# Side-chain replacements in a minibinder against Yersinia N-acetylglucosamine-binding protein A

The target is N-acetylglucosamine-binding protein A from Yersinia, possibly just one domain of it. The site consists mainly of strands and their connecting loops, with leucines and aromatic residues lying among several lysines and arginines.

Target sequence: MKISLITFTHAMLFCLSAVTQPLIASELWIKQISLTSSLVVSNDFSVHGIQSNYWLNDGQGQIEMTITAHEHLLITSYLYDLNGNEKTRAEILINNRTKDLSLPLENLVAGNYKLVIKALNTDNQSAIKKFNIALTHFSEN

The starting binder has 67 residues, forming a long N-terminal loop and three helices.

Starting sequence: NEVAEEYEESDDAVDRLLDAELTEEDQPLAKQLLKFFKKVGDDDSPEVVELFDAFLAYRKRRRRRRQ

Folding the sequences together gives this model.
């Protein structure tokens, strides 16, 4: 049986309209699942092409990477400053292929950052890869 | 070009906070998306692409409401 786009869209719209409900129990349940899903998942994905340094031109740039996956995954790439503030993110869906992910850099200052790549599978299991990177202003001075 | 090397968990307090903060608030919704994606099989299927775009738009709007 195929799930139609209309049926799935109505399910997602229903979830959106429930935002006004107090969700304290739901938030605790999500937290418990996230803690459980922090148990080790074998790395079913690999990341390539991440450099130790990227140039910024007027605070603009991008981090390009290539993801290879062997199962259905939601991949989220995050950039954090050293204080733990999320500066940008990008997401892709991938299954059993190699796919590019481009993380946009906008209005960022030069410095050291943490690049974090999270993979979430259909069994609510996740894996994380972390990189230390530097952003450098393209110097015309 | 120097390739960045992946590092493992550290005792750095910031890394521990980052690990805790990577808990997705929309994880039940992402799970539903992944189930649909798995049923269809292809990440470039028009149905999957359209639904993923809607999912990302919803998450972006929800993050703005919390600010």
């Amino acid at each position: 049986m195929k799930i139609s786009l209309i049926t799935f869209t109505h399910a997602m719209l229903f979830c959106l309209s429930a935002v006004t409900q107090p969700l304290i129990a739901s938030e605790l349940w999500i937290k418990q699942i996230s803690l459980t899903s922090s148990l080790v998942v074998s790395n079913d994905f690999s990341v390539h092409g991440i450099q130790s340094n990227y140039w910024l031109n007027d605070g603009q740039g991008q981090i390009e990477m290539t993801i290879t996956a062997h199962e259905h995954l939601l991949i989220t790439s995050y950039l954090y400053d050293l204080n733990g503030n999320e500066k940008t993110r990008a997401e892709i869906l991938i299954n059993n292929r190699t796919k590019d992910l481009s993380l946009p850099l906008e209005n960022l200052v030069a410095g050291n950052y943490k690049l974090v790549i999270k993979a979430l599978n259909t069994d609510n299991q996740s894996a994380i890869k972390k990189f230390n990177i530097a952003l450098t202003h393209f110097s015309e001075n | 070009n120097e390739v960045a090397e992946e590092y493992e968990e550290s005792d750095d307090a910031v890394d521990r906070l980052l690990d805790a903060e990577l808990t997705e608030e929309d994880q039940p919704l992402a799970k539903q998306l992944l189930k649909f994606f798995k049923k269809v099989g292809d990440d470039d299927s028009p149905e999957v692409v359209e639904l993923f775009d809607a999912f990302l738009a919803y998450r972006k709007r929800r993050r703005r409401r919390r600010q």

All structures and effects on binding here are computed estimates, and none has been tested experimentally. Each mutant is made from the reference, meaning the best design so far, and compared with it. Replacements always refer to binder residues.

## 1. E2A

E2, in the N-terminal loop, makes a backbone-to-backbone hydrogen bond with target S52. The score is essentially unchanged, and the reference stays. Alanine keeps that bond, which needs no particular side chain.

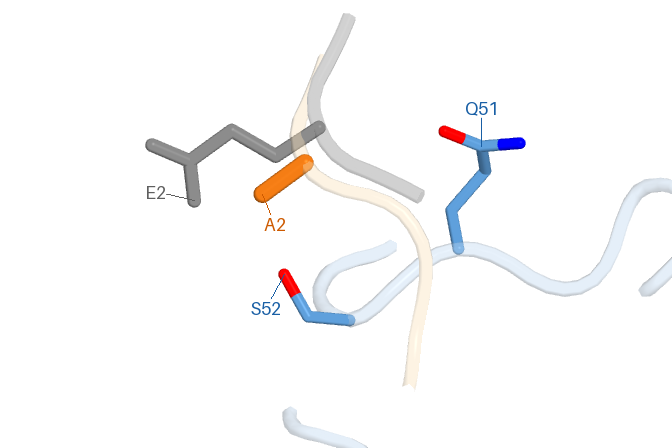
E2A near target Q51 and S52, with the old side chain gray, the new one orange and target residues blue. The close-ups each come from a single predicted structure, whose polar contacts are dashed; the text goes by what most predictions agree on, which may be fewer bonds.

## 2. F37N+K38N+E50P

In helix 2, F37 lies against target H72, L93, I94 and N95, and K38 against H72 and T122. E50, in helix 3, only grazes target L5.

The calculation strongly disfavors this mutant and cannot place it reliably on the target. Losing the aromatic surface or putting proline in a helix could each be responsible, but the replacements are not separated.

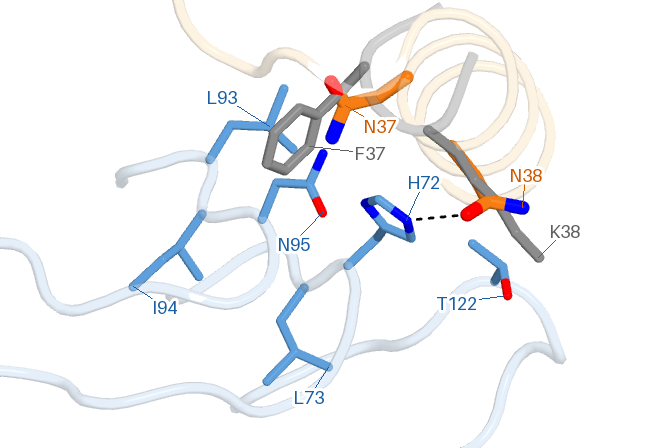
F37N+K38N with target H72, L93, I94, N95 and T122.

## 3. L17A

L17, in helix 1, has no consistent contact with the target. The mutant is superior by the score and becomes the reference.

The binder shifts, and A17 settles against target Y80. Binder Y7 and D11 reach target K114, while the salt bridges from D12, D15 and D19 disappear. The smaller side chain probably lets helix 1 sit more comfortably against the tyrosine.

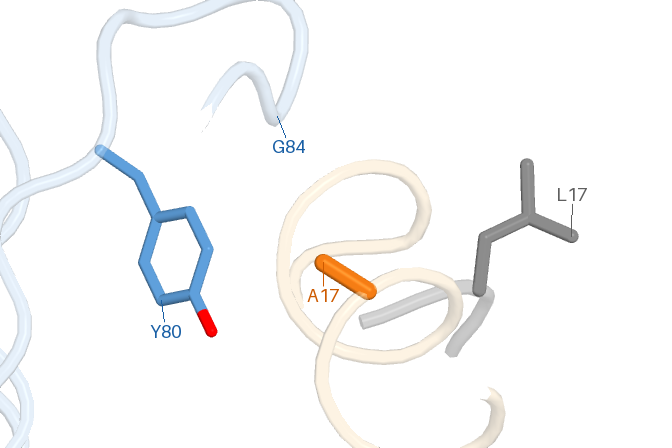
L17A near target Y80 and G84, with the old binder laid onto the new pose.

## 4. L51R

L51, in helix 3, contacts target M12, outside the main site. The calculation has no real preference, so leucine stays. Arginine finds no lasting partner, which suggests the methionine contact contributes little.

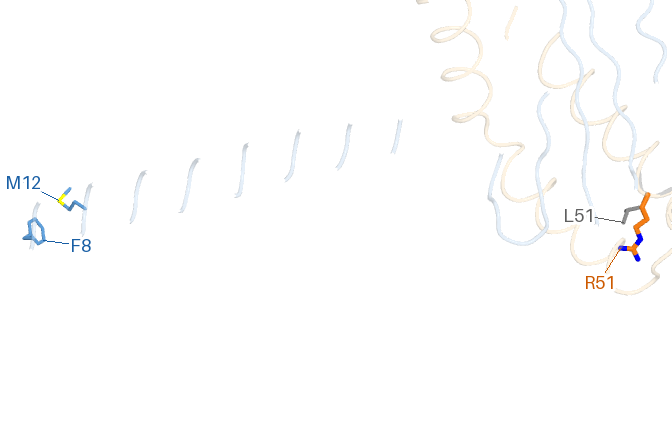
L51R near target F8 and M12.

## 5. A13P+Q27L+K35E

A13, at the start of helix 1, rests against target N83. In helix 2, Q27 brushes target L120 and N124, and K35 brushes T122. The calculation favors the combination, and all three replacements carry forward.

The new residues keep the same contacts, but binder E9 now forms a salt bridge with target K114, and D12 with K114 and K130, while D11 loses its bridge. Proline is often well suited to a helix's first turn and might steady the acidic loop before it, though no single replacement can be credited.

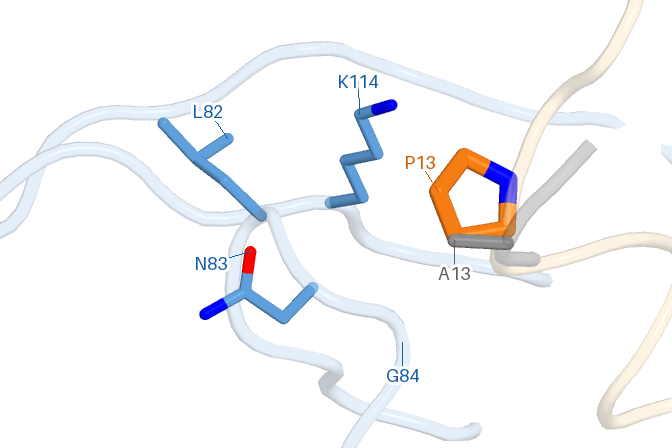
A13P near target L82, N83, G84 and K114, with the old binder laid onto the new pose.

## 6. Y7W

Y7, in the N-terminal loop, lies against target K114, K130, F131 and N132, and its backbone hydrogen-bonds to that of K130. Tryptophan proves inferior by the score.

W7 keeps its contact with the lysines but loses F131, N132 and the backbone bond. The pose shifts, and binder A4 loses its bond to target I50. The larger ring probably keeps the loop from lying close along the strand.

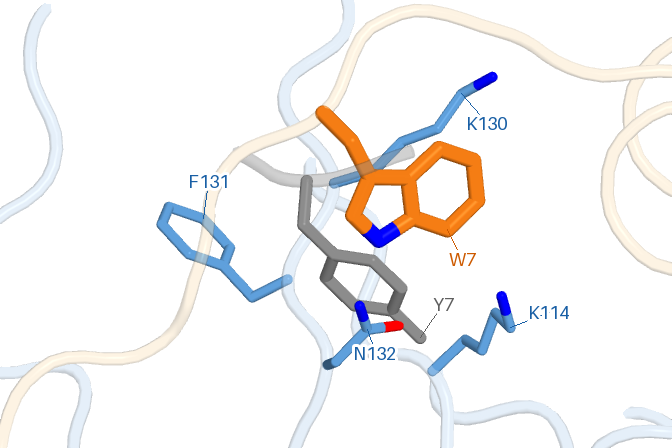
Y7W with target K114, K130, F131 and N132.

## 7. V14L

V14, in helix 1, sits against target Y80 and K114. This mutant is far inferior by the score.

Leucine contacts target L82 and K114 but leaves Y80, and the binder moves. The E9–K114 and D12–K130 salt bridges break, and new ones from binder D15 and D19 do not compensate. The space apparently suits compact valine better than a longer side chain.

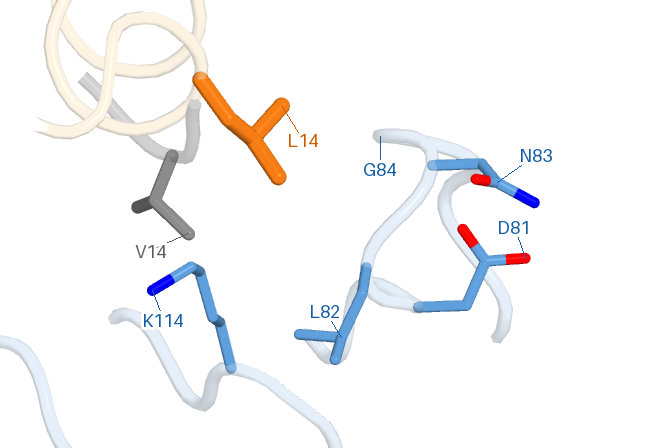
V14L near target L82, N83 and K114, with the old binder laid onto the new pose.

## 8. E8N

E8 is a loop residue without a regular target partner. The replacement makes no appreciable difference to the score and is not kept. Asparagine only skims target K130, so this particular negative charge seems dispensable.

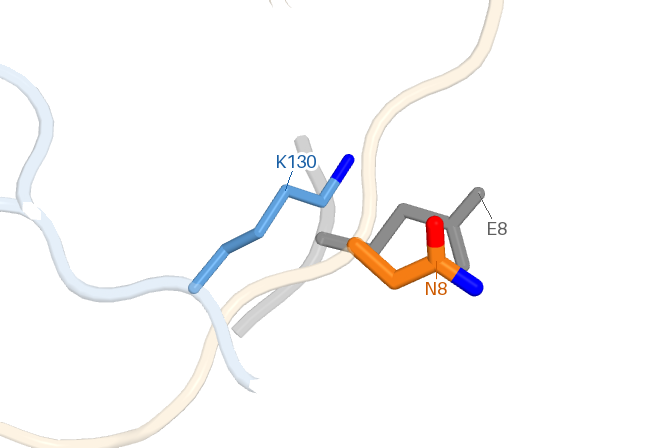
E8N near target K130.

## 9. A4E+V14L+K39A

A4, in the N-terminal loop, nestles among target I50, Q51, S52 and F131, with a backbone bond to I50. V14 contacts target Y80 and K114, while K39 in helix 2 has no stable partner. The combination is heavily disfavored by the calculation.

E4 retains only a faint contact with F131, L14 again leaves Y80, and A39 stays unengaged. The N-terminus slips, so binder V3 takes over the bond to I50. V14L alone carries a large penalty and could account for much of this result.

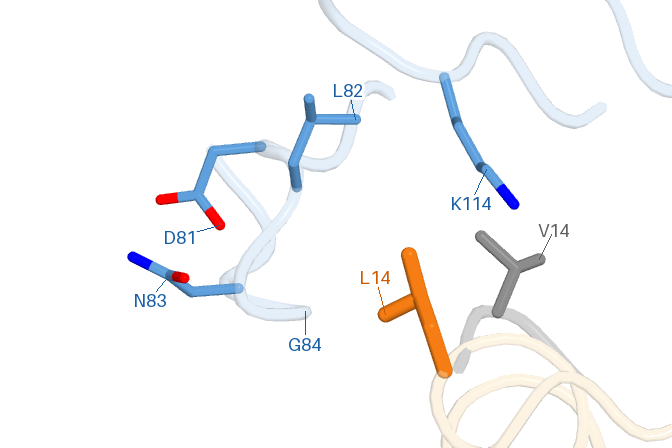
V14L near target L82, G84 and K114, with the old binder laid onto the new pose.

## 10. A4E

Here only A4 changes, at its seat among target I50, Q51, S52 and F131. The score puts the mutant below the reference.

Glutamate hardly reaches target K130 and F131, and the loop slips again. Binder V3 bonds to I50, E2 loses S52 and E6 loses its close contact with K129. A long, charged side chain likely cannot occupy the snug, partly hydrophobic space that holds a methyl group.

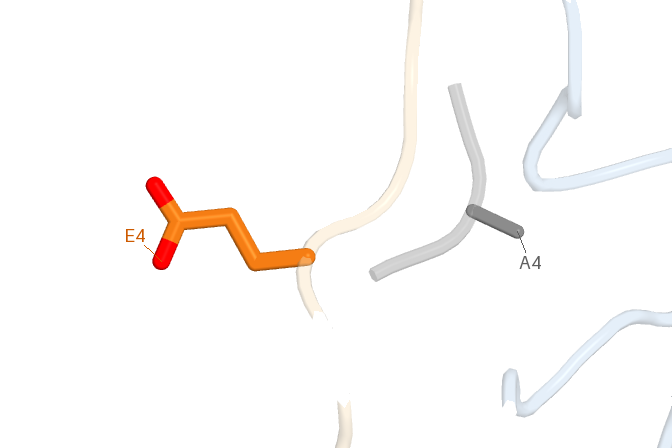
A4E, with the old binder laid onto the new pose and no target residue close enough to draw.

## 11. E9A

E9, in the loop, forms a salt bridge with target K114. The calculation disfavors alanine here.

A9 makes only marginal contact with target K130, and binder D12 also loses its bridge to that lysine. E9 therefore seems to help position the acidic loop as well as supplying a charge.

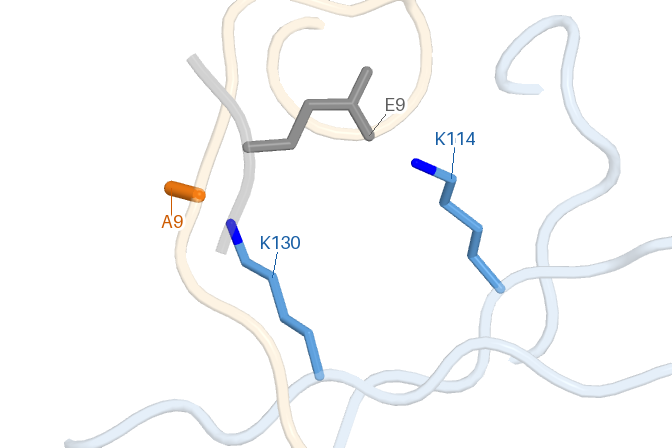
E9A with target K114 and K130.

## 12. L56R

L56, in helix 3, leans on target E91. Mutant and reference come out about level, and leucine is retained. Arginine preserves the contact and adds a hydrogen bond to the E91 backbone, but no salt bridge. Such an exposed bond may offer little over bonding to water.

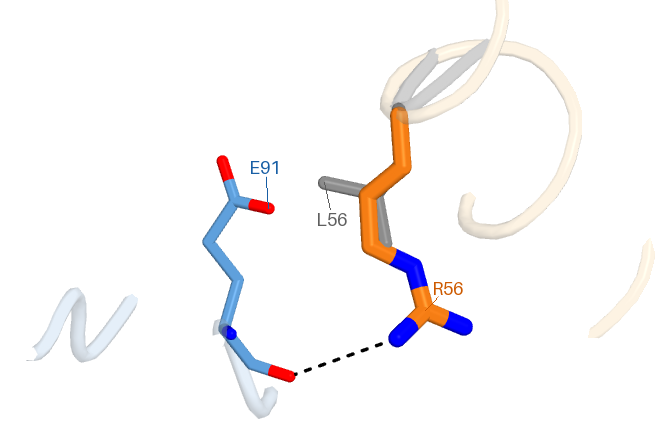
L56R beside target E91, with the old binder laid onto the new pose.

## 13. E2A

This replacement returns on the current reference, where E2 holds target S52 through its backbone. Again the score hardly moves, and the reference stands. Alanine reproduces the hydrogen bonding, consistent with the main chain doing the work.

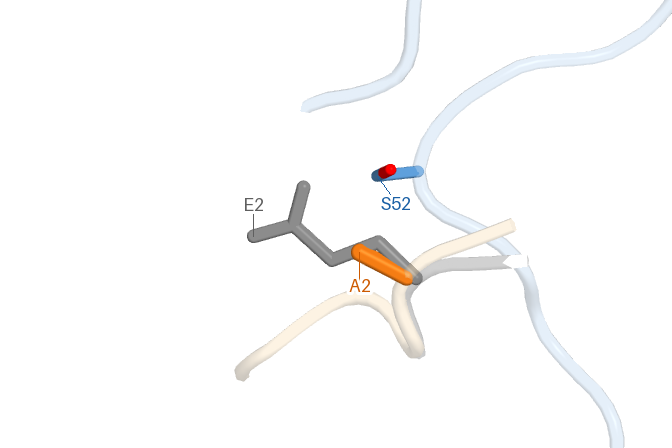
E2A beside target S52, with the old binder laid onto the new pose.

## 14. E35D

E35, in helix 2, is at the fringe of target T122. The calculation treats the two acids as equivalent, so glutamate remains. Aspartate makes the same light contact, and side-chain length seems to matter little here.

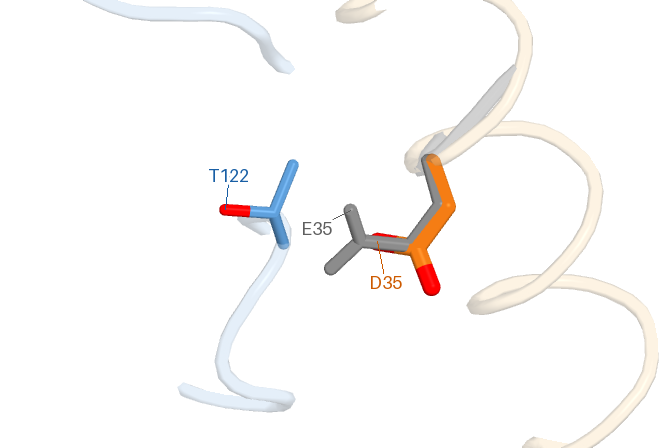
E35D near target T122.

## 15. D12T+K39E+D43P

D12 bridges target K114 and K130, and K39 has no settled contact. D43, in the loop after helix 2, touches target L93 and bridges R97 and K99. Together, the replacements are inferior by the score.

The pose shifts and T12 disengages, while E39 just reaches target S4 and T7. P43 contacts L93 and R97 but cannot pair with a charge, although binder D44 picks up K99. Removing acids from both basic patches is a plausible cause, with the individual shares unknown.

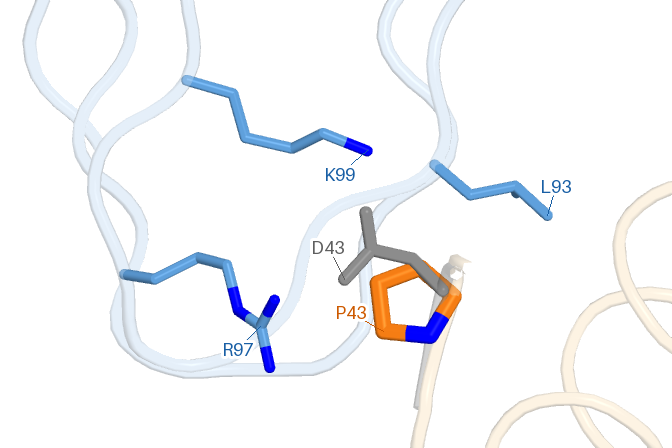
D43P near target L93, R97 and K99, with the old binder laid onto the new pose.

## 16. K31L+E35Y+F52V

K31, in helix 2, hydrogen-bonds to the backbone of target T122, which E35 touches lightly. F52, in helix 3, covers target L74, E91, I92 and L93. The mutant falls far below the reference by the score.

L31 contacts target W29, L120 and N124, and Y35 bonds to the T122 backbone. However, V52 reaches only L93, the binder shifts, and its F55 leaves target L74. Lost hydrophobic coverage at position 52 is a likely cause, but F52V is not tested alone.

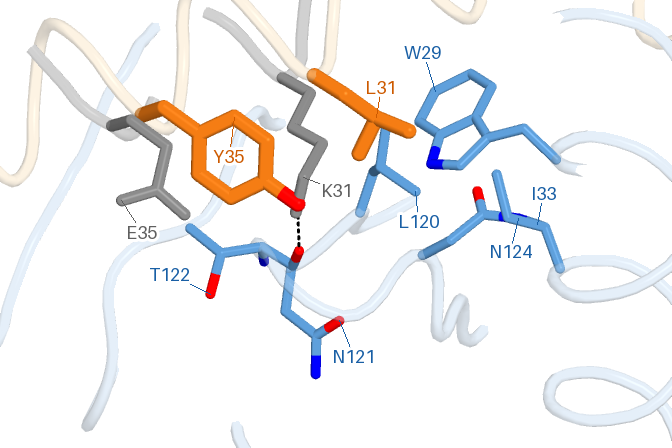
K31L+E35Y near target W29, L120, T122 and N124, with the old binder laid onto the new pose.

## 17. E9R+V40G+L56A

E9 pairs with target K114, V40 in helix 2 has no persistent target contact, and L56 rests on target E91. The calculation disfavors this set by a wide margin.

R9 loses the salt bridge, and the D12–K130 bridge goes too, as with E9A. G40 remains out of contact, and A56 scarcely meets E91. A positive charge near the lysines probably hurts, while glycine may loosen the helix and alanine offers less surface.

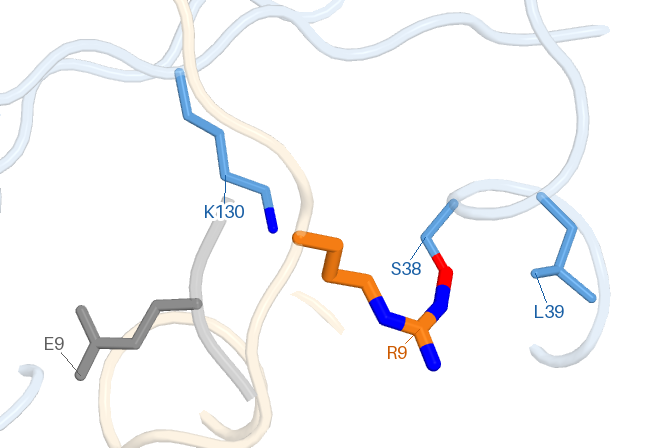
E9R near target S38, L39 and K130, with the old binder laid onto the new pose.

## 18. N1E+V3T+A4H

N1 lightly touches target Q51, and V3 skims I50, Q51 and S52. A4 sits against those residues and F131. This mutant is inferior by the score.

None of the new residues holds a contact, and in the shifted pose binder E2 loses target S52. Together with A4E, this suggests that position 4 has little room, although the other replacements may contribute.

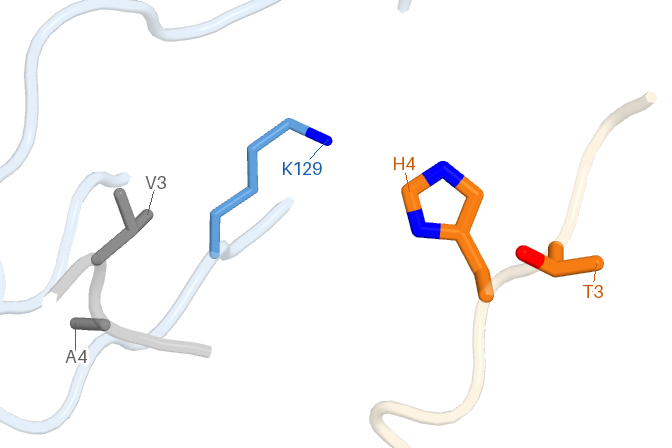
V3T+A4H near target K129, with the old binder laid onto the new pose.

## 19. V3L

V3 makes only glancing contact with target I50, Q51 and S52. The calculation rates the mutant about equal to the reference, so it is not adopted. Leucine reaches target G49 while binder A4 loses Q51, an apparently even trade.

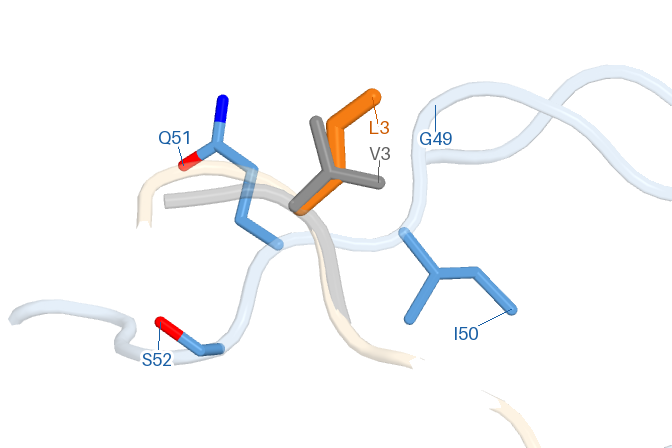
V3L with target G49, I50, Q51 and S52.

## The final design and what the target wants

The best design is mutant 5, carrying A13P+L17A+Q27L+K35E. It is far superior to the start by the score, and its interface is predicted with confidence.

Final sequence: NEVAEEYEESDDPVDRALDAELTEEDLPLAKQLLEFFKKVGDDDSPEVVELFDAFLAYRKRRRRRRQ

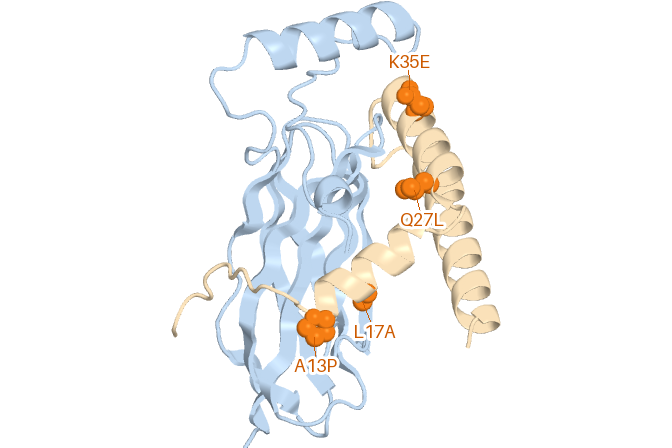
The final complex, with the target pale blue, the binder pale orange and the side chains that differ from the start shown as orange spheres.

The predictions favor an N-terminal loop that lies close to the target, with backbone bonds to target I50, S52 and K130. Small alanine suits binder position 4, and tyrosine suits position 7 better than tryptophan. Helix 1 is favored with compact side chains, V14 and A17, against target Y80. Beside them, binder L18 covers target Y78, Y80, V116 and I128.

An acid is preferred at position 9, facing target K114. Binder D12 and D43 also pair with basic patches, while F37 and F52, alongside L34, cover the surface around target L74 and L93. The evidence for keeping those aspartates and phenylalanines comes only from combined replacements, and L18 and L34 are never varied.

Binder positions 2, 3, 8, 35, 51 and 56 each tolerate a replacement without a predicted gain. The calculations argue against adding bulk at 4, 7, 14 or 17, removing the acid at 9 and, less certainly, shrinking the phenylalanines. New contacts do not improve predicted binding in the mutants where the existing fit is displaced by a larger side chain.